The target is an endonuclease from the TACK group of archaea, possibly a single domain of it: MVSEVVARRRNAFNVERRLVKLLSTNPENHVFRVPVSGVGEHFPDVFMVNNIEDRIVAFEVKVTSGKKVKIKGFQVSKLFRFLDAFKRYSKREAVLAVWFSSAQKWVFKRVDSLFSVDMVVTVEDESDWTPNVRLRGKA

The starting design is a minibinder of 82 residues: MLEVLFRALLASSQEVREAALAEYERYAATGEPPDPDALDPDVAEVAMLMYLVFLSLHGEDGDPRAEAAVFRELIEEARRRQ

Structure prediction before any mutation:
């Protein structure tokens, strides 16, 4: 019997894979899950590279069946330490991606800096970061 | 990021180390990045770290073969310390 811990971890990976699939619809985006858990707390859940725009994006992924989620600032500030290793890219972004499973909706919030404050993200929020594949549609 | 990779190598079996390097070398030969969902979880972690080290140093337009020798040397060092 699969334990509840294993089942919940499998479900979290499915949401991460959903994000990878969404972002990968633009072929200029190279997107993958980052399955690094045993060596540090500074790794994103999902990472995206776009060499055309000289851009990388590190994602923290949250899932809820409710209508809102509260995020502590420290949960996403770790992404900036990770992004510091990639200074050769001129655009380095940290993004919170929230999947509202009941509404079947993504909300994307840009995380501005190391001084991120606690956030509440609701299913009614407008995204302030566009996940969009149209970054590549002109090729 | 090399330091993080070396810590992961020290925490891994030699079998995992070799499998991860083989996956990185496949990436170097084909241009297809590692797919963590197609790999054993322990191997995926190390292989993705190798890929991330490459990206941090060179970006995707670099030559991934250049780092394969470095990763082999790190594996040898990790083996000696066990």
């Amino acid at each position: 019997m699969v334990s509840e811990v294993v089942a919940r971890r499998r479900n979290a990976f499915n949401v991460e894979r959903r994000l990878v699939k969404l972002l990968s619809t633009n072929p200029e985006n190279h997107v993958f899950r980052v399955p690094v858990s045993g060596v540090g707390e500074h790794f994103p859940d999902v990472f995206m590279v776009n060499n055309i725009e000289d851009r990388i994006v590190a994602f923290e992924v949250k899932v809820t069946s409710g209508k809102k989620v509260k995020i502590k600032g420290f949960q996403v500030s770790k992404l900036f330490r990770f992004l510091d290793a990639f200074k050769r890219y001129s655009k380095r972004e940290a993004v919170l991606a929230v999947w509202f499973s009941s509404a079947q909706k993504w909300v994307f919030k840009r995380v501005d800096s190391l001084f991120s404050v606690d956030m509440v993200v609701t299913v009614e929020d407008e995204s302030d970061w566009t996940p969009n594949v149209r970054l590549r549609g002109k090729a | 990021m090399l330091e993080v990779l070396f810590r992961a190598l020290l925490a891994s079996s030699q079998e995992v180390r070799e499998a991860a390097l083989a996956e990185y070398e496949r990436y170097a030969a084909t241009g297809e990045p590692p797919d963590p969902d197609a790999l054993d979880p322990d191997v995926a972690e190390v292989a993705m770290l190798m890929y991330l080290v490459f990206l941090s140093l060179h970006g995707e337009d670099g030559d991934p073969r250049a780092e394969a020798a470095v990763f082999r040397e790190l594996i040898e060092e990790a083996r000696r310390r066990q």

The site is a largely nonpolar surface made from the target's strands (His30, Phe32, Phe47, Val49), loops (Pro35, Phe43, Phe86, Tyr89) and a helix (Phe82, Ala85). The binder lays its third helix across it, flanked by loops and by the start of its first helix. All structures here are computed, so every effect on binding is a prediction, not a measurement. Each round modifies the best design so far, called the parent.

## Round 1: Leu57Val

Leu57, in the binder's third helix, only grazes the target's Arg88. Replacing it with valine brings a large predicted loss, with no reliable bound arrangement. So slight a contact hardly explains this; valine's branching next to the backbone may disturb the helix.

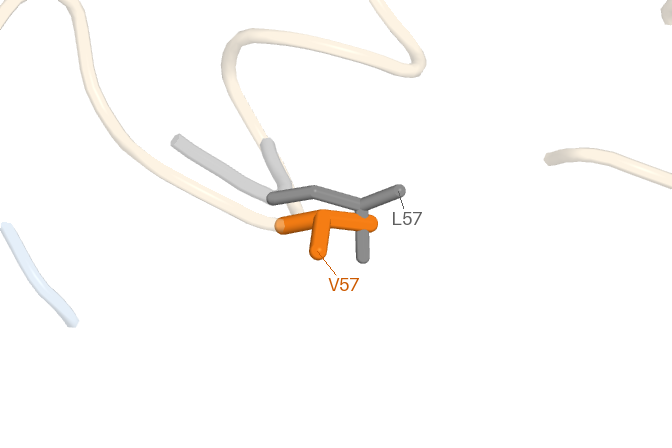
Leu57Val, with no target residue near enough to draw; close-ups show old side chains in gray, new ones in orange and target residues in blue. Here and below, any dashes link polar atoms that lie close in one sampled model; only those that persist from model to model count as bonds in the text.

## Round 2: Leu55Pro and His58Lys

In the same helix, Leu55 lightly touches target residues including Phe47, Val49 and Phe86, while His58 brushes Arg88. The pair is predicted to be very damaging, and the binder finds no dependable placement. Proline could break the helix and lysine could repel Arg88, but their effects cannot be separated.

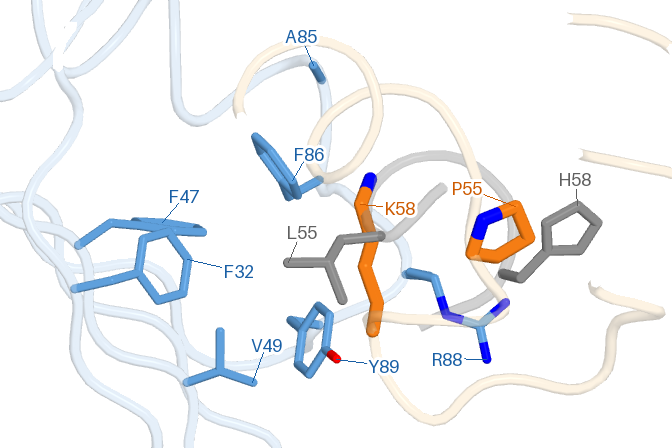
Leu55Pro and His58Lys laid onto the parent's pose, near the target's Phe47, Val49, Phe86 and Arg88.

## Round 3: Met48Val and His58Gln

Met48, also in the third helix, rests on the target's Pro35, and His58 skims Arg88. These replacements are expected to enhance affinity, and the variant becomes the parent. Val48 touches both Phe32 and Pro35, while the backbone of Gln58 hydrogen-bonds to Arg88. A compact side chain at 48 may seat the helix better, though either replacement could be responsible.

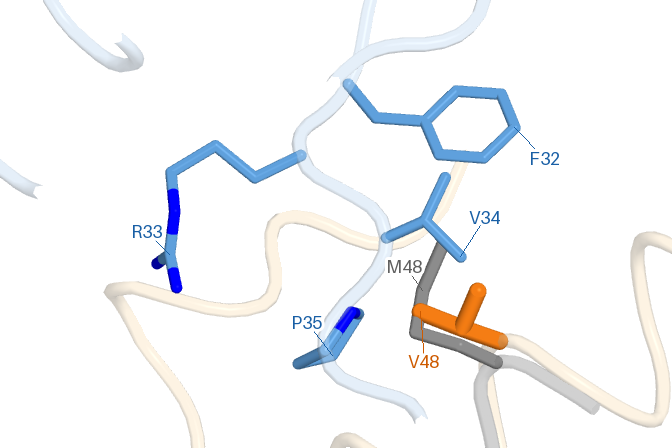
Met48Val beside the target's Phe32 and Pro35.

## Round 4: Glu60Pro

Glu60, in the loop after the third helix, hydrogen-bonds to the target's His30, Asn51 and Tyr89 and touches Val49. Proline gives a predicted gain and is carried forward. It gives up those bonds and lies against Asn51 and Tyr89; meanwhile the binder's Leu55 settles onto Val49 and its Ser56 bonds to the backbone of Ala85. A stiffer loop with no charge to bury plausibly outweighs the lost bonds.

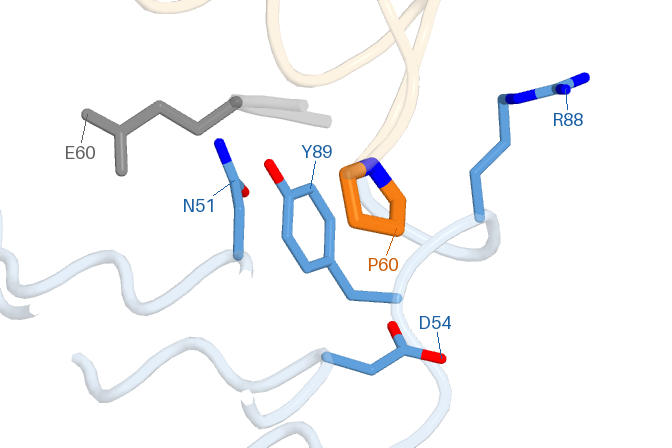
Glu60Pro near the target's Asn51 and Tyr89, with the old binder laid onto the new pose.

## Round 5: Met1Leu, Ser56Thr and Gly59Phe

The binder's Met1 lies on the target's Phe43, Phe82 and Phe86. Ser56 bonds to Ala85 and touches Phe86, while loop residue Gly59 grazes Arg88 and Tyr89. Together the replacements are predicted to be very harmful. Leu1 keeps only Phe43, Thr56 lacks the hydrogen bond, Phe59 finds little to touch, and the binder's Pro60 leaves its partners. Packing seems to loosen at both ends of the site, with no single cause isolated.

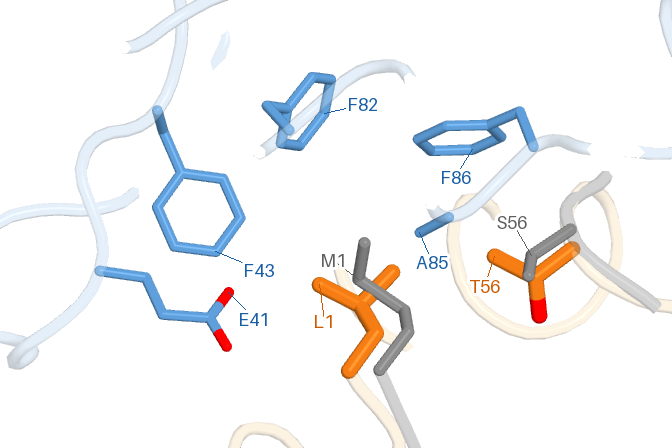
Met1Leu and Ser56Thr near the target's Phe43, Phe82, Ala85 and Phe86.

## Round 6: Ser56Ala

Ser56 offers its hydroxyl to the target's Ala85 backbone and sits against Phe86. Alanine is predicted to be harmless but no better, so the parent stays. Ala56 keeps the Phe86 contact, suggesting that the hydrogen bond contributes little.

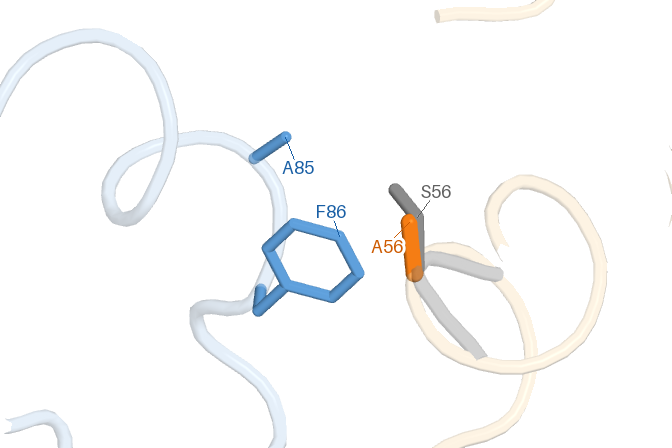
Ser56Ala beside the target's Ala85 and Phe86.

## Round 7: Tyr51Met, Leu57Glu and Pro60Ser

Tyr51, in the third helix, meets the target's Phe32. The Leu57 backbone now bonds to Arg88, and Pro60 lies against Asn51 and Tyr89. A large predicted loss follows. Met51 retains Phe32 and Glu57 engages Ala85 and Lys87, but Ser60 has no lasting partner, and the binder's Val48 and Leu52 leave Phe32. The helix appears to shift, perhaps because it loses both an aromatic ring and the proline beyond it.

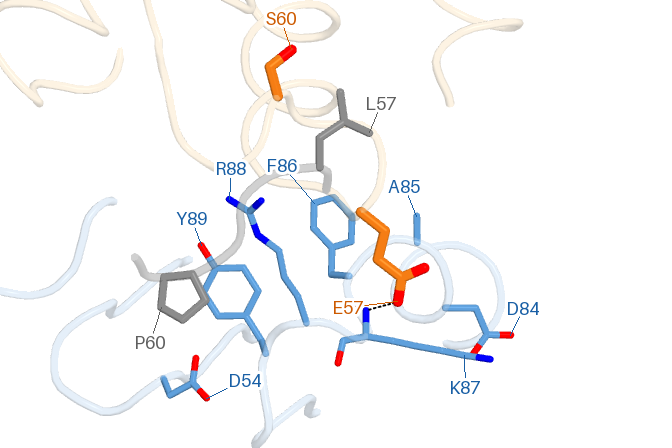
Leu57Glu and Pro60Ser near the target's Ala85, Lys87, Arg88 and Tyr89.

## Round 8: Pro34His, Tyr51Phe and Ser56Ala

Pro34, in a binder loop, skims the target's Phe32; Tyr51 rests on that ring, and Ser56 meets Ala85 and Phe86. The combination is predicted to be advantageous and becomes the parent. His34 lies against the target's His30 and bonds to it through its own backbone. Phe51 spans His30, Phe32 and Val49, and the binder's Leu55 gains Phe47 and Tyr89. Shedding the tyrosine hydroxyl may suit this nonpolar surface. Since Ser56Ala alone was neutral, the benefit probably comes from one or both of the others.

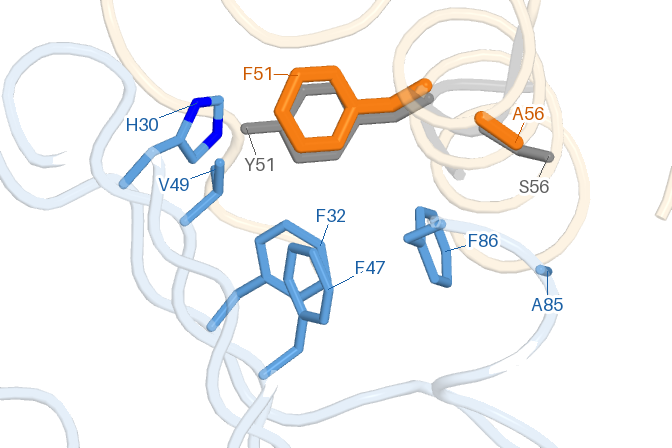
Tyr51Phe and Ser56Ala near the target's His30, Phe32, Val49 and Phe86.

## Round 9: Leu52Met and Leu57Glu

Leu52, in the third helix, nestles among the target's Phe43, Phe47, Phe82 and Phe86, while the Leu57 backbone bonds to Arg88. The pair is expected to reduce affinity sharply. Glu57 preserves that bond, but Met52 trades Phe86 for Val34, and the binder's Met1 loses Phe43 and Phe82. This suggests disturbed packing in the aromatic cluster.

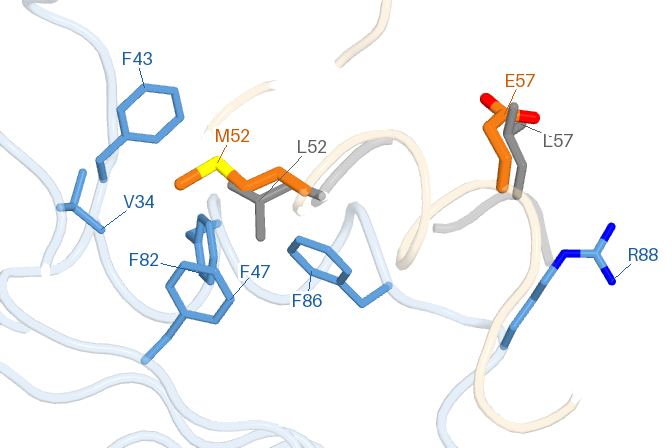
Leu52Met and Leu57Glu near the target's Val34, Phe43, Phe47, Phe82, Phe86 and Arg88.

## Round 10: Leu52Met

Here Leu52, within the target's phenylalanine cluster, is replaced alone. The predicted loss is large. Met52 again reaches Val34 instead of Phe86, and the binder's Met1 leaves Phe43. Branched leucine probably fills this hollow better than slender, flexible methionine, which could account for the previous round.

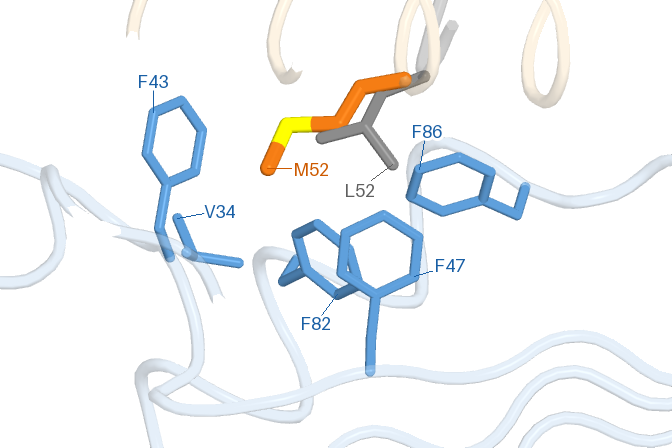
Leu52Met among the target's Val34, Phe43, Phe47, Phe82 and Phe86.

## Round 11: His34Ser and Pro60Trp

The binder's His34 holds the target's His30, and Pro60 touches Asn51 and Tyr89. These loop replacements are predicted to be severely damaging, leaving no trustworthy model of the complex. Serine may offer too little surface and tryptophan too much bulk, but neither is tested alone.

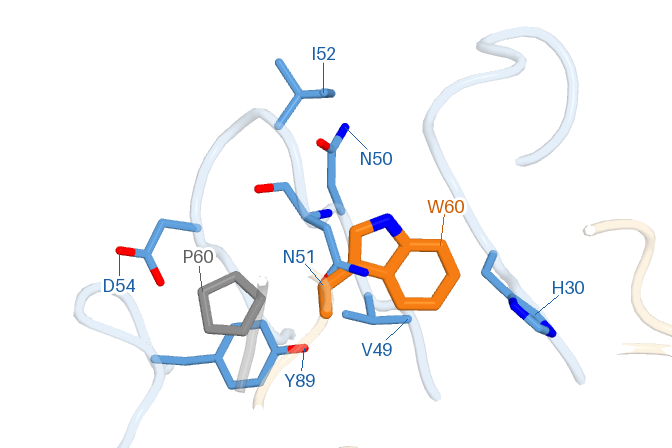
Pro60Trp laid onto the parent's pose, near the target's His30, Asn51 and Tyr89.

## Round 12: Ala11Lys, His34Pro and Leu57Glu

Ala11, in the first helix, has no regular partner; His34 engages the target's His30, and the Leu57 backbone bonds to Arg88. The set is predicted to be harmful. Lys11 bonds to the target's Gly38 backbone and Glu57 keeps Arg88, but Pro34 merely grazes Phe32, and the binder's Phe51 loses Val49. A weaker hold around His30 is a plausible cause.

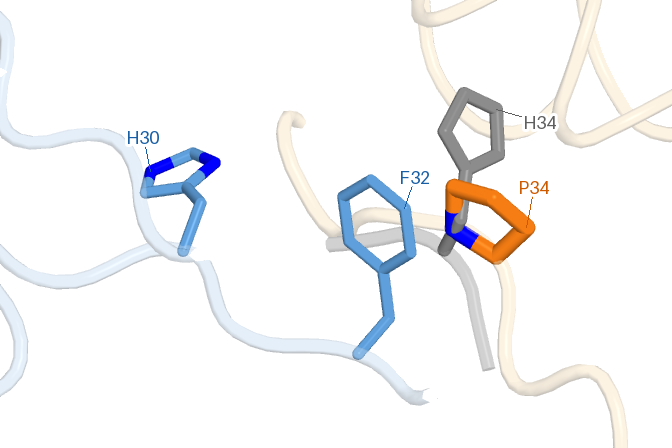
His34Pro beside the target's His30 and Phe32.

## Round 13: Ala8Arg

Ala8, in the first helix, makes no sustained contact with the target. Arginine is expected to reduce affinity. It finds no partner either, so the contacts leave this result unexplained.

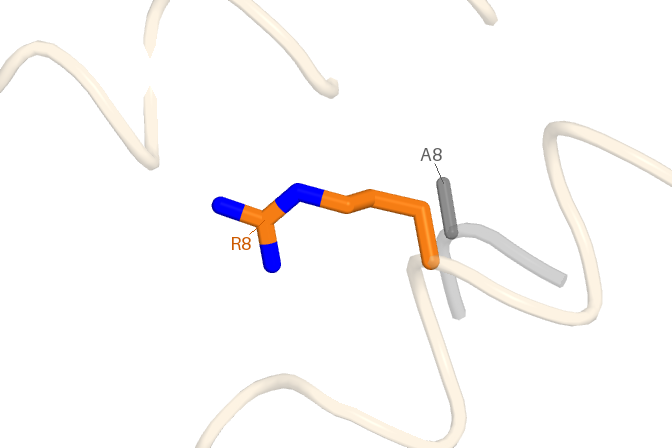
Ala8Arg, with no target residue near enough to draw.

## Round 14: Ala8Arg and Leu52Met

Ala8 stands clear of the target, whereas Leu52 fills its aromatic cluster. Replacing both gives a predicted loss. Arg8 remains unengaged, Met52 misses Phe86, and the binder's Met1 loses Phe43 and Phe82. Each replacement is unfavorable alone, though the penalties do not simply add.

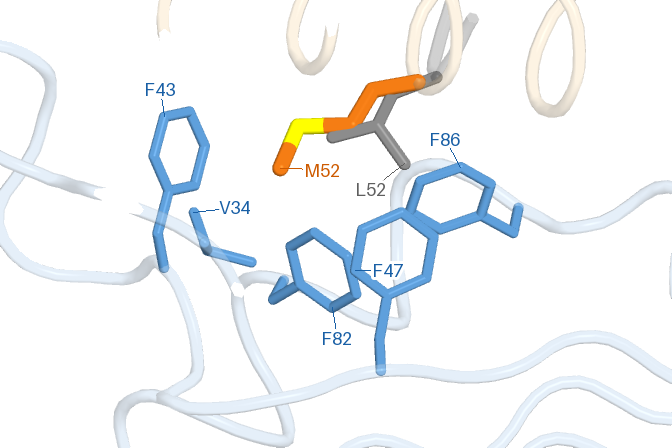
Leu52Met near the target's Val34, Phe43, Phe47, Phe82 and Phe86.

## Round 15: Ser12Ala and Leu52Met

Ser12 lies in a binder loop without a stable partner, and Leu52 sits among the target's phenylalanines. The pair is predicted to be damaging. Ala12 adds no contact, and Met52 again exchanges Phe86 for Val34, the likelier source of the loss.

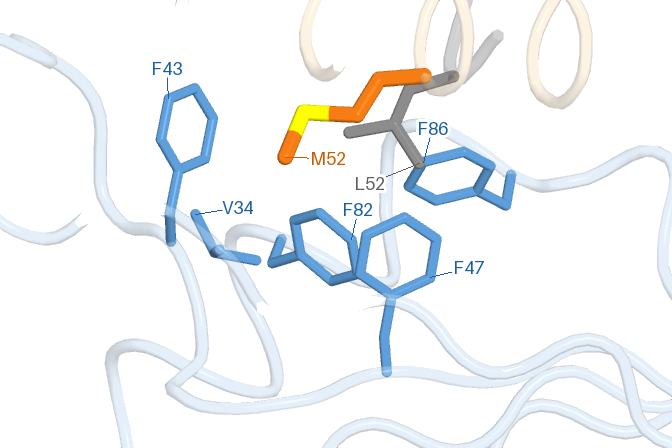
Leu52Met beside the target's Val34 and its phenylalanine cluster.

## Round 16: Leu57Glu

Leu57 bonds to the target's Arg88 through its backbone. Glutamate alone is predicted to be tolerated, without benefit, and the parent is unchanged. The bond persists, as expected for one that needs no particular side chain, and no salt bridge forms. The losses in rounds 7, 9 and 12 therefore probably stem from the accompanying replacements.

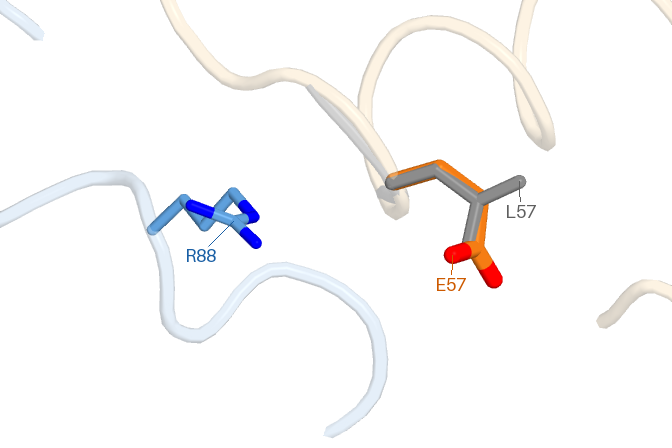
Leu57Glu beside the target's Arg88.

## Round 17: Glu45Ala and Leu52Met

Glu45, in the third helix, brushes the target's Pro35, Ser37 and Gly38, while Leu52 occupies the aromatic hollow. Affinity is expected to fall. Ala45 settles on Pro35, but the binder's Pro36 loses Phe32 and Pro35, and Met52 misses Phe86. The small new contact apparently cannot repair the poorer core fit.

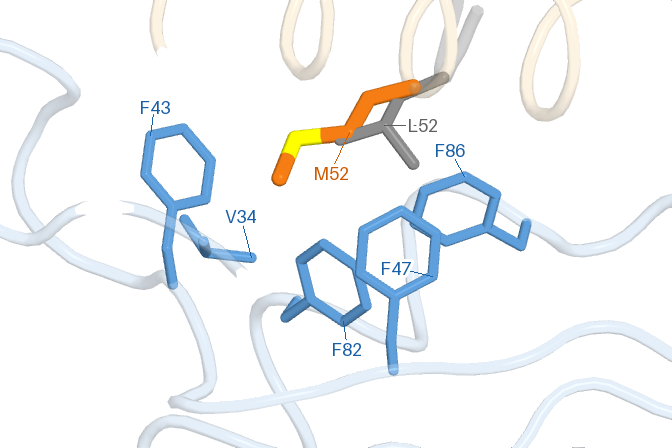
Leu52Met with the target's Val34, Phe43, Phe47, Phe82 and Phe86.

## Round 18: Leu49Tyr, Phe51Leu and Leu57Trp

Along the third helix, Leu49 touches the target's Phe43, Phe51 spans His30, Phe32 and Val49, and the Leu57 backbone bonds to Arg88. The result is a predicted loss. Tyr49 adds Val39 and Trp57 keeps the bond, but Leu51 touches only Phe32 and Phe47. Losing the broad ring at 51 may matter, though it is not isolated.

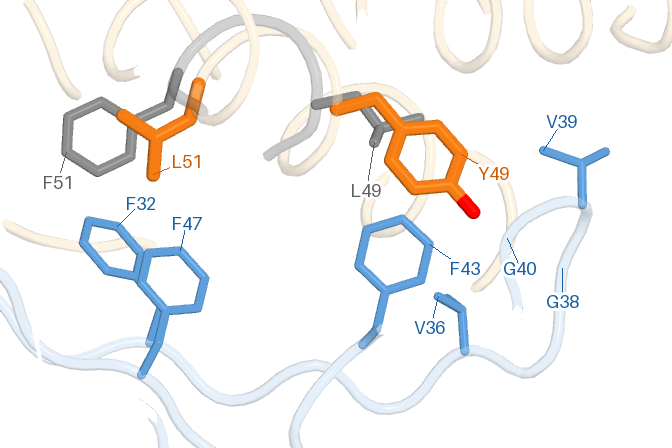
Phe51Leu and Leu49Tyr near the target's Phe32, Val39, Phe43 and Phe47.

## Round 19: Leu52Met and Arg81Gln

Leu52 contacts the target's phenylalanine cluster, while Arg81, in the fourth helix, has no steady partner. The replacements are predicted to be harmful. Gln81 stays unengaged, Met52 forfeits Phe86, and the binder's Met1 loses Phe82, again suggesting a poor fit for methionine at 52.

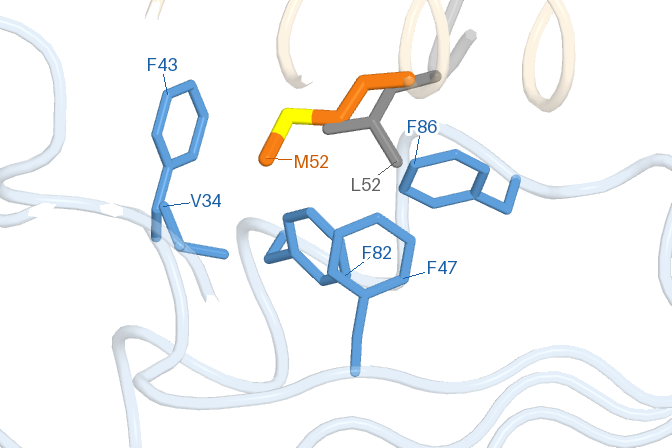
Leu52Met amid the target's Val34, Phe43, Phe47, Phe82 and Phe86.

The best design overall is the parent from round 8: MLEVLFRALLASSQEVREAALAEYERYAATGEPHDPDALDPDVAEVAVLMFLVFLALQGPDGDPRAEAAVFRELIEEARRRQ

It carries Pro34His, Met48Val, Tyr51Phe, Ser56Ala, His58Gln and Glu60Pro, with a confidently modeled interface and a large predicted gain over the start.

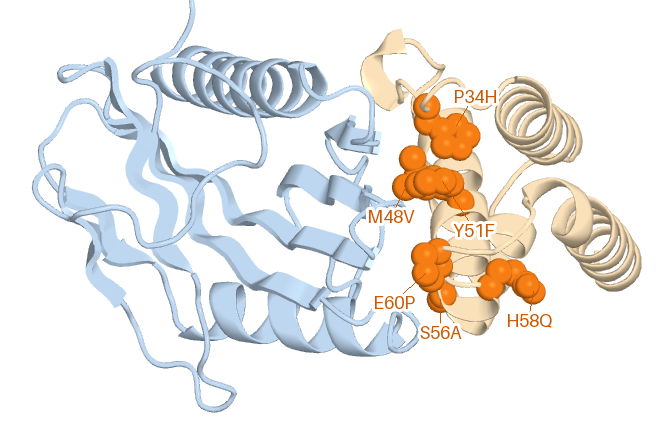
The final complex, with the target in pale blue, the binder in pale orange and side chains that differ from the start as orange spheres.

For this target, the predictions favor a helix with well-fitted nonpolar side chains. Binder position 52 prefers leucine to methionine among the target's Phe43, Phe47, Phe82 and Phe86, supported by the binder's Met1, Leu49 and Leu55. The target's His30, Phe32 and Pro35 appear well served by phenylalanine at 51, valine at 48 and histidine at 34, although each arrived with other replacements. At the edges, proline at 60 suits the target's Asn51 and Tyr89, and the binder's Asp37 keeps a salt bridge to Arg33. Position 56 accepts serine or alanine, and 57 accepts leucine or glutamate.

The predictions argue against methionine at 52, valine at 57, arginine at 8 and, less directly, proline within the contact helix or bulky rings in the following loop. Close nonpolar packing appears to count for more here than additional hydrogen bonds.